Target, a thiol-disulfide isomerase or thioredoxin from Thermoleophilum album: MGDGRFLNRAPSGARIALVVALTVSLSACGAGQRDATRPVPRIQQAPPPLARLYAQPSTLRPADEKSLQRTLQGLRGYPVVVNKWASWCGPCRAEFPLLREAALRLGRRVAFVGLNSEDASGPARSFLREEPVPYPSLRDGDGALARSLGIERVFPATVFFDRRGRRTHVKYGPYRTLAELLSDVERYAL

Starting design, a 66-residue minibinder: MMEEKIRRIREFLRRNGIDPDAAAIVVLPGTKIYKVKVREGDLTREYEVREVDDRLNIRLLAPRRR

In silico complex, binder last:
Amino acid sequence: MGDGRFLNRAPSGARIALVVALTVSLSACGAGQRDATRPVPRIQQAPPPLARLYAQPSTLRPADEKSLQRTLQGLRGYPVVVNKWASWCGPCRAEFPLLREAALRLGRRVAFVGLNSEDASGPARSFLREEPVPYPSLRDGDGALARSLGIERVFPATVFFDRRGRRTHVKYGPYRTLAELLSDVERYAL
Amino acid sequence: MMEEKIRRIREFLRRNGIDPDAAAIVVLPGTKIYKVKVREGDLTREYEVREVDDRLNIRLLAPRRR
Repeated sequence: MGDGRFLNRAPSGARIALVVALTVSLSACGAGQRDATRPVPRIQQAPPPLARLYAQPSTLRPADEKSLQRTLQGLRGYPVVVNKWASWCGPCRAEFPLLREAALRLGRRVAFVGLNSEDASGPARSFLREEPVPYPSLRDGDGALARSLGIERVFPATVFFDRRGRRTHVKYGPYRTLAELLSDVERYAL
Repeated sequence: MMEEKIRRIREFLRRNGIDPDAAAIVVLPGTKIYKVKVREGDLTREYEVREVDDRLNIRLLAPRRR
């Protein structure tokens, strides 16, 4: 019973690849590493009204129509960019890095404010931890503040106000590039 | 323009028995696809609205937990 089966070389070559797959299970693959808290970026050396606006970056602030109007009145003399977002909105998340960068570049000349609309506060706070921005967001749980600004129920939306507080433009849908966003800030806010 | 497209989608939702005033529209970048989130009582439903050859189509996505 000498066995040609004994000649059948164990499929060692395939097993080598299998062992490599098991070393992939070295998988210190930091599944948990995505959850690390990111540092919150800050806008420095802003004029006093904007420095006050940015005192608590990447937070949800309680708001109603009166406090929204007080916020906008306090920003007179500066253009304002309001970004409407929700934690359940994938395209909102995708554009946040662009808004973060625009705010870091222009936030000393242009007020940036988020509007967290039609969202639950827990998920919204988690969103801001994962995608920190150097500016606050106003809480708009039922969408009433967005309606008072004349914004359609479309996510995301970015609203522009000039130095006099006039609404100059609404961009419906996400920005895809920083150049696109900066161009709209130049055209509709500055 | 996006405003006219939003108006067309809202009218399309109405014709399909979906209250457009209960609908939030999510714009997907670089596509003719829109996700529509609708509150229907205690439930939230998601639809995909797609434009193909100037026509709108709709399908219900799997129900999502809140």

The site ran from the target's Trp88, Cys89, Pro91 and Glu118 across a loop, Arg153 to Pro156, to Val170, Tyr172 through Pro174, and Arg176. The binder's first strand lay along the loop, its first helix met Tyr172, and its second strand reached Trp88. All structures and binding effects described here were computed, and none was measured. Each round altered the template, the highest-ranked design up to that point.

## Round 1: the first strand and following loop

The substitutions were A23L+I25L+P29E+G30A. The binder's Ile25 had formed backbone hydrogen bonds with target Arg153 and Phe155, while Pro29 lay against Pro91, Pro174 and Arg176. Ala23 grazed Arg153, and Gly30 grazed Arg176.

The variant ranked far lower and could not be placed reliably on the target. Losing the conformational preferences of proline and glycine may have reshaped the loop, but no substitution was tested separately.

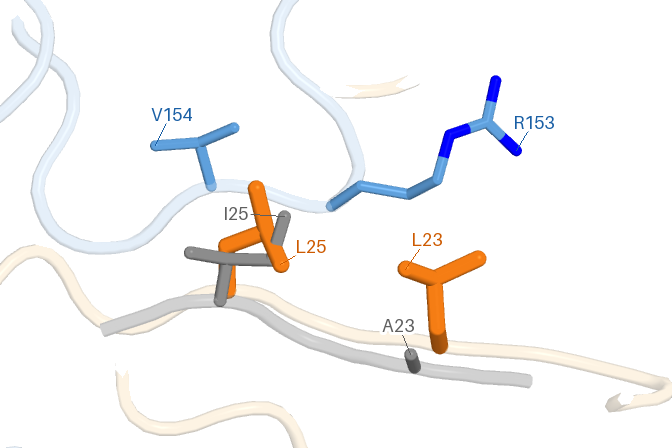
I25L and A23L near target Arg153 and Val154, with old side chains gray, new ones orange and target residues blue. Only one of the repeated predictions is pictured each time, with dashes for its possible hydrogen bonds; the discussion ignores those that don't recur across predictions.

## Round 2: the helix and the approach to the strand

In I6F+D21Y+A22Y+A23E, binder Ile6 had touched target Val154 and Tyr172, Asp21 had a hydrogen bond to Arg153 involving the backbone, and both alanines only brushed that arginine.

This was a much poorer predicted binder, with an uncertain binding geometry. Three added aromatic rings could have crowded the interface, although the cause remained unresolved.

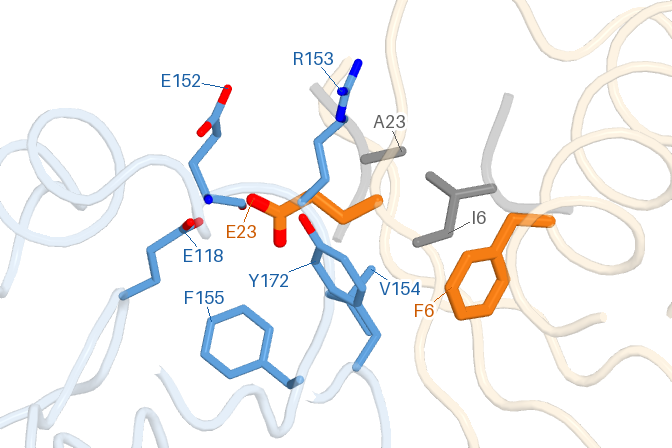
I6F and A23E with target residues including Arg153, Val154 and Tyr172.

## Round 3: positions 2, 29, 30 and 39

M2I+P29M+G30V+R39Y replaced binder Met2, which rested on target Tyr172, and Pro29, beside Pro91, Pro174 and Arg176. Gly30 and Arg39 had marginal contacts with Arg176 and Glu118, respectively.

It ranked far below the template, and no dependable complex emerged. As in round 1, the proline and glycine were both replaced, making loop shape a possible but unproven cause.

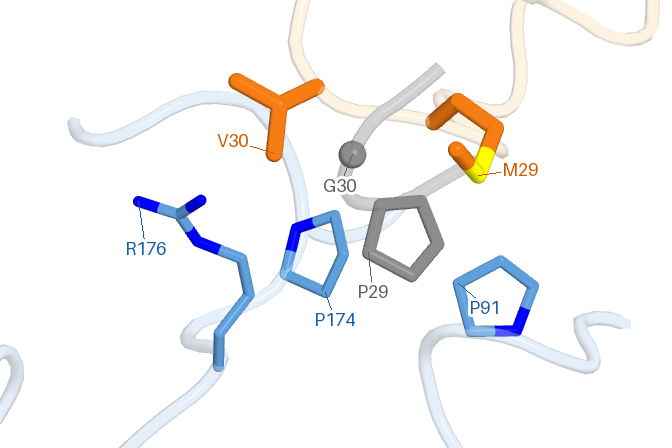
P29M and G30V beside target Pro91, Pro174 and Arg176.

## Round 4: position 26

V26W changed a single residue of the binder's first strand, a valine nestled against target Pro91.

Tryptophan made a far poorer predicted binder, with no trustworthy placement. Valine is compact and favors strand geometry, so the large indole probably did not fit while the strand stayed paired with the target.

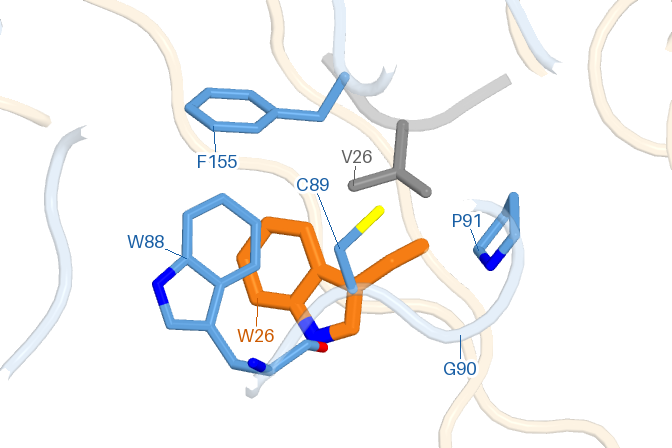
V26W among target Trp88, Cys89, Pro91 and Phe155.

## Round 5: positions 6, 25, 28 and 37

Next came I6K+I25Q+L28F+K37L. On the binder, Ile6 had met target Val154 and Tyr172, Ile25 had paired with Arg153 and Phe155, Leu28 had touched Pro91, and Lys37 had leaned on Trp88.

The combination ranked much lower, and its contacts could not be assigned. Replacing both isoleucines with polar residues may have weakened the binder's core or its interface, though the other substitutions could also have contributed.

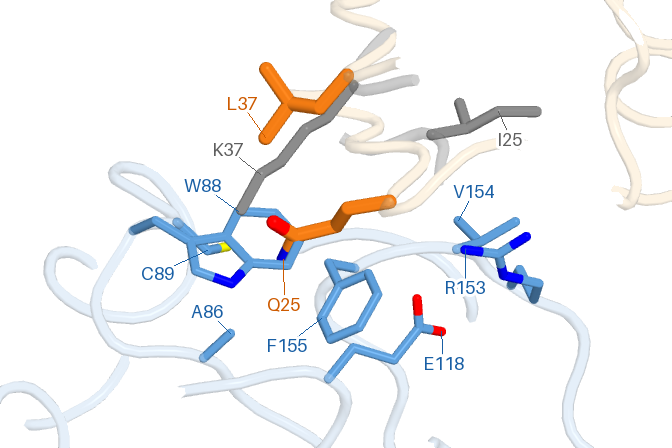
I25Q and K37L, overlaid on the template's pose, with target Trp88, Arg153 and Phe155.

## Round 6: position 27

V27L lengthened a binder side chain that sat against target Gly173 and Pro174, at a position whose backbone bonded to Phe155.

The design ranked far lower. Leu27 kept the backbone bond and the Gly173 contact, but touched Val154 and Tyr172 in place of Pro174. Hydrophobicity alone was therefore insufficient, and valine's shorter shape, branched next to the backbone, probably fitted better.

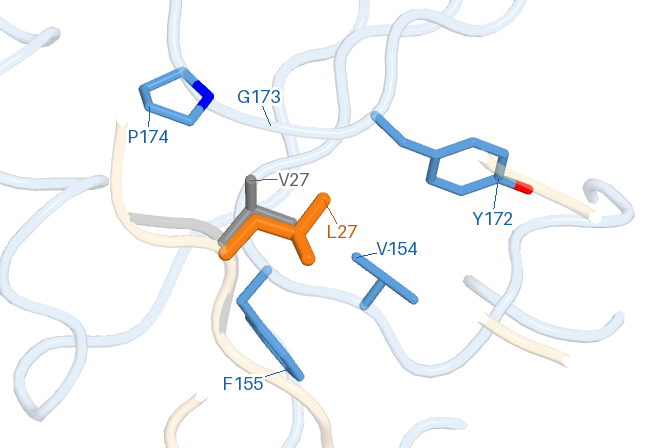
V27L with target Val154, Phe155, Tyr172, Gly173 and Pro174.

## Round 7: positions 21, 23, 26 and 37

D21Y+A23S+V26A+K37I altered binder Asp21, hydrogen-bonded to target Arg153, and Ala23, at that arginine's fringe. It also replaced Val26 against Pro91 and Lys37 against Trp88.

A much poorer predicted binder resulted, without a credible docked structure. Alanine may have left a gap where tryptophan had seemed too large, but the accompanying substitutions prevented a firm conclusion.

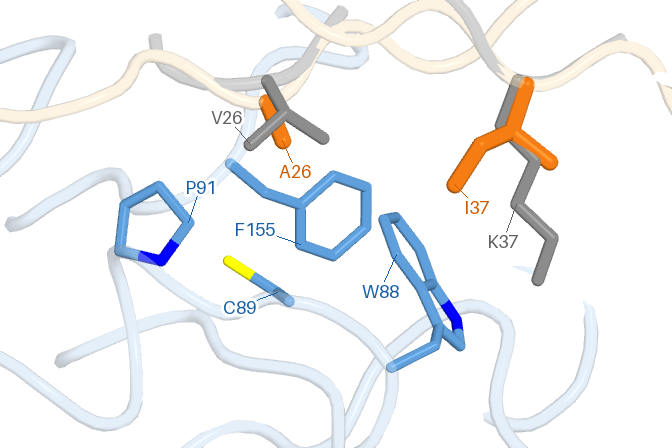
V26A and K37I near target Trp88, Cys89, Pro91 and Phe155.

## Round 8: positions 3, 21, 24 and 30

Before E3Y+D21W+A24G+G30L, binder Glu3 had contacted target Tyr172, Asp21 had bonded to Arg153, Ala24 had lain against Phe155, and Gly30 had skimmed Arg176.

The variant fell far down the ranking, its position on the target unsettled. Glycine removes alanine's methyl group and tends to destabilize strands, which offered one possible explanation among several.

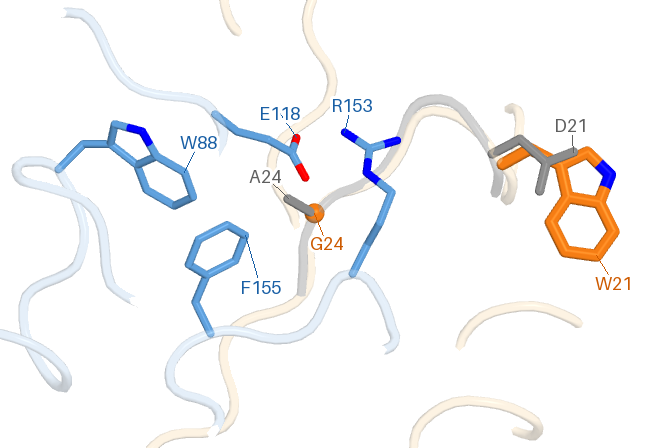
A24G and D21W, overlaid on the template's pose, with target Trp88, Glu118, Arg153 and Phe155.

## Round 9: position 24

A24K put a long, charged side chain where the binder's small alanine had met target Phe155.

This alone gave a far poorer predicted binder, for which no reliable arrangement was found. Lysine probably lacked room, or its charge was poorly accommodated in this close, nonpolar contact.

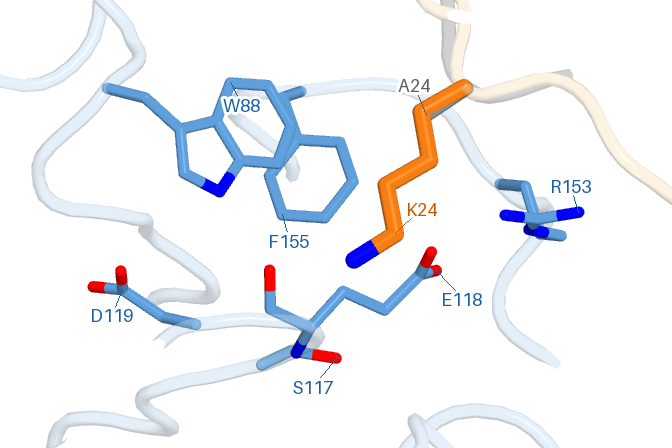
A24K, overlaid on the template's pose, with target Trp88, Glu118, Arg153 and Phe155.

## Round 10: position 27 again

V27T exchanged a methyl for a hydroxyl on the binder valine that paired with target Phe155 and touched Gly173 and Pro174.

Threonine ranked far lower and left the complex ill-defined. Since it nearly matches valine in shape, the likely cost was burying a polar group. Together with V27L, this suggested that both shape and nonpolar character mattered here.

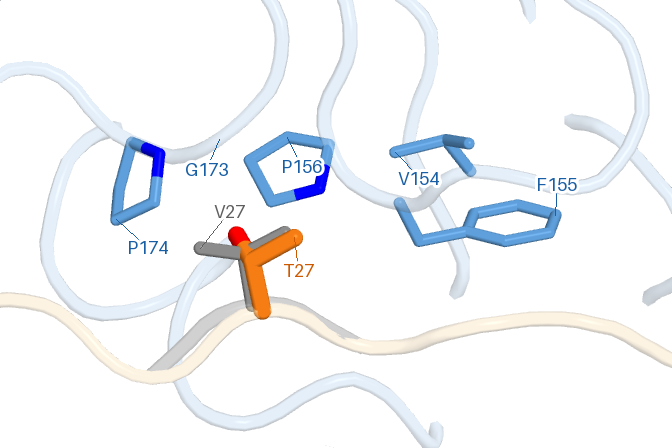
V27T with target Val154, Phe155, Gly173 and Pro174.

## Round 11: position 37

K37R kept the positive charge of the binder lysine that lay against target Trp88.

The design ranked higher and became the template. Arg37 still contacted Trp88, with no new partner. Its flat guanidinium group may have suited the indole face better than lysine's amine, combining stacking with a cation–π interaction.

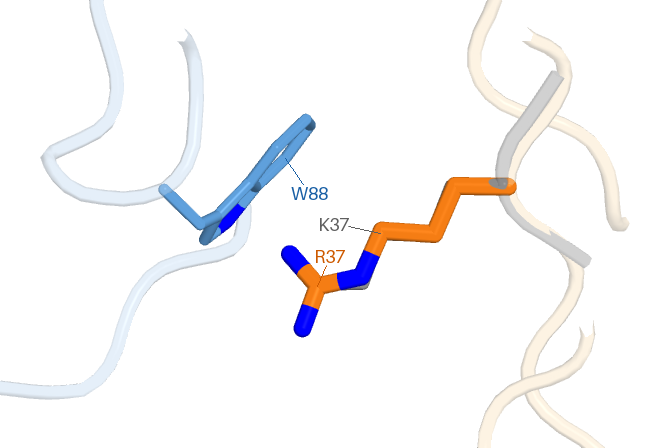
K37R beside target Trp88.

## Round 12: positions 1, 22, 33 and 45

M1S+A22N+I33R+R45K involved mostly binder residues with no persistent target contact. Only Ala22 reached the target, lightly, at Arg153.

This was a better predicted binder, and all four substitutions joined Arg37 in the template. Asn22 still only grazed Arg153, and the others gained no stable partner. Elsewhere, binder Ile25 lost a contact with target Val154, and Pro29 lost those with Pro91 and Pro174. The contacts did not explain the gain, nor could any one substitution be credited.

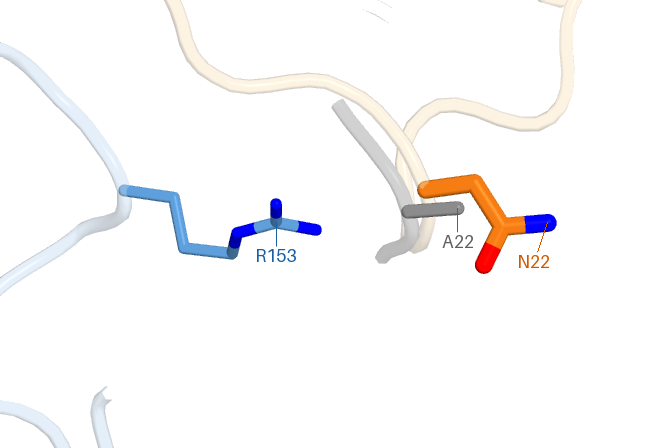
A22N beside target Arg153.

## Round 13: position 52

V52T replaced a valine in the binder's third strand that had no lasting contact with the target.

The ranking was essentially unchanged, and the template kept valine. Thr52 also stayed clear of the target. The same exchange had been costly at position 27, suggesting that the price of a hydroxyl depended on its surroundings.

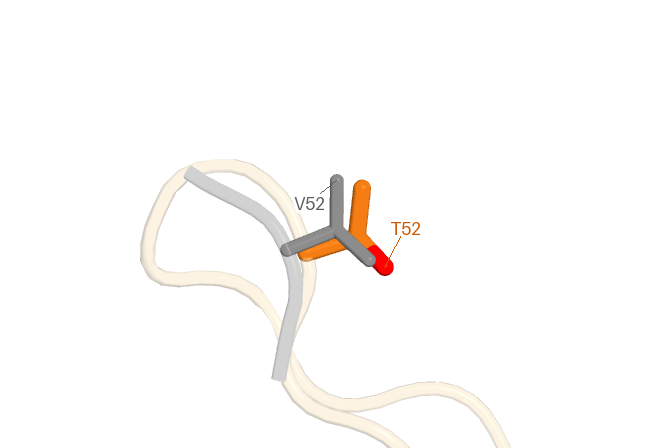
V52T, with no target residue near enough to be drawn.

## Round 14: position 7

R7E reversed the charge of a residue in the binder's first helix that did not regularly touch the target.

The variant ranked lower. Glu7 made no steady target contact either, but the hydrogen bond between binder Asp21 and target Arg153 disappeared. The reversal may have acted indirectly, by shifting the loop that carried Asp21.

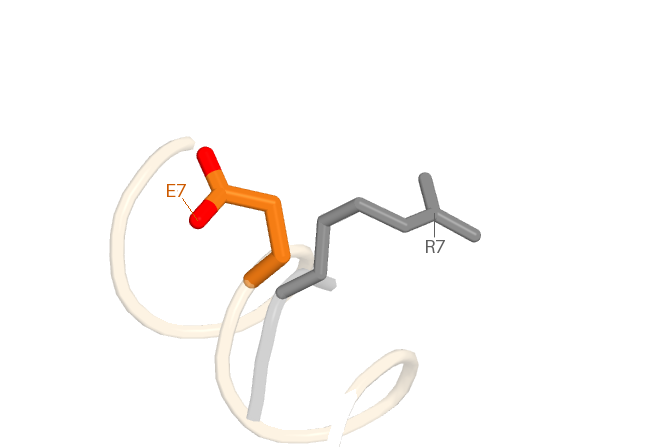
R7E, with no target residue close enough to appear.

## Round 15: positions 3, 23, 37 and 66

E3K+A23I+R37E+R66E changed binder Glu3 on target Tyr172, Ala23 at the edge of Arg153, Arg37 on Trp88, and Arg66, which had no consistent partner.

It was a far poorer predicted binder, with no convincing bound orientation. Glutamate could not provide a cation–π interaction with Trp88, but with three charges reversed and an alanine enlarged, the cause could not be isolated.

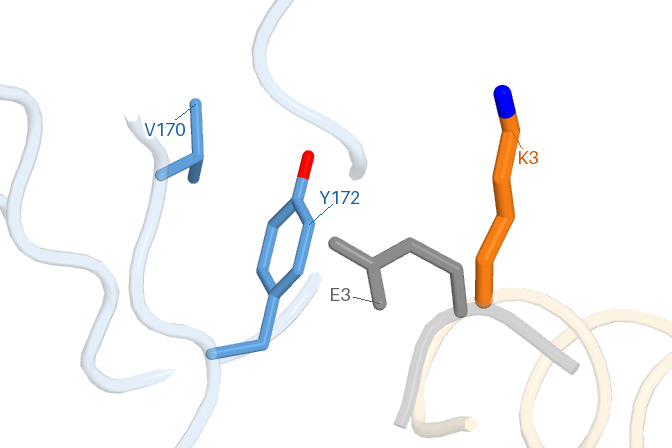
E3K, overlaid on the template's pose, near target Val170 and Tyr172.

## Round 16: position 3

E3Q removed the charge from the binder glutamate resting against target Tyr172, while preserving its length.

The two designs ranked about equally, so glutamate stayed. Gln3 maintained the Tyr172 contact, which apparently did not need a negative charge.

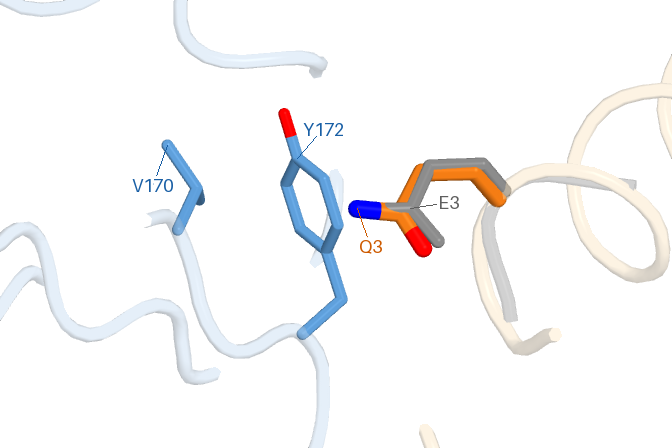
E3Q near target Val170 and Tyr172.

## Round 17: positions 6, 21, 22 and 26

With I6V+D21W+N22Y+V26Y, the binder residues replaced were Ile6 against target Val154 and Tyr172, Asp21 bonded to Arg153, Asn22 just reaching Arg153, and Val26 against Pro91.

The variant ranked far lower and could not be positioned with confidence. Tyr26 may have crowded Pro91, as inferred for tryptophan, although the other substitutions were also possible causes.

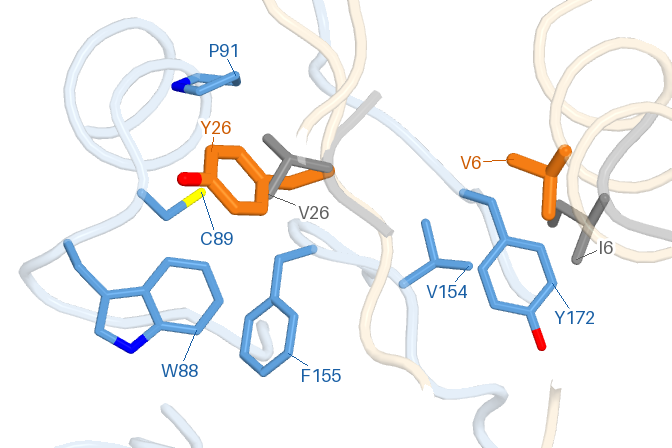
V26Y and I6V with target Trp88, Pro91, Val154, Phe155 and Tyr172.

## The final design and its site

The best design came from round 12 and carried M1S+A22N+I33R+K37R+R45K. It ranked far higher than the start, with a confidently predicted interface.

Final sequence: SMEEKIRRIREFLRRNGIDPDNAAIVVLPGTKRYKVRVREGDLTKEYEVREVDDRLNIRLLAPRRR

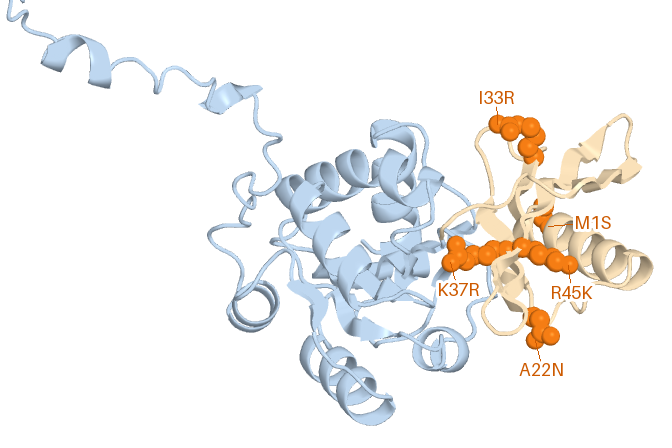
The whole final complex, with the target pale blue, the binder pale orange and side chains differing from the start shown as orange spheres.

The predictions favored a binder strand paired with the target's backbone, through Ile25 to Arg153 and Phe155 and through Val27 to Phe155. Along it, they favored compact, nonpolar side chains: Ala24 against Phe155, Val26 against Pro91, and Val27 against Gly173 and Pro174. Lysine at 24, tryptophan at 26, and leucine or threonine at 27 were each enough to make a far poorer predicted binder.

Against target Trp88, arginine at binder position 37 was preferred to lysine. Met2, Glu3 and Ile6 covered target Tyr172, with glutamine equally acceptable at 3. Ile6 also met Val154, Leu28 met Pro91, and Asp21 bonded to Arg153, though these binder positions were never varied alone. Overall, the predictions favored keeping this close fit and avoiding added bulk or polarity at positions 24, 26 and 27, as well as a charge reversal at binder Arg7.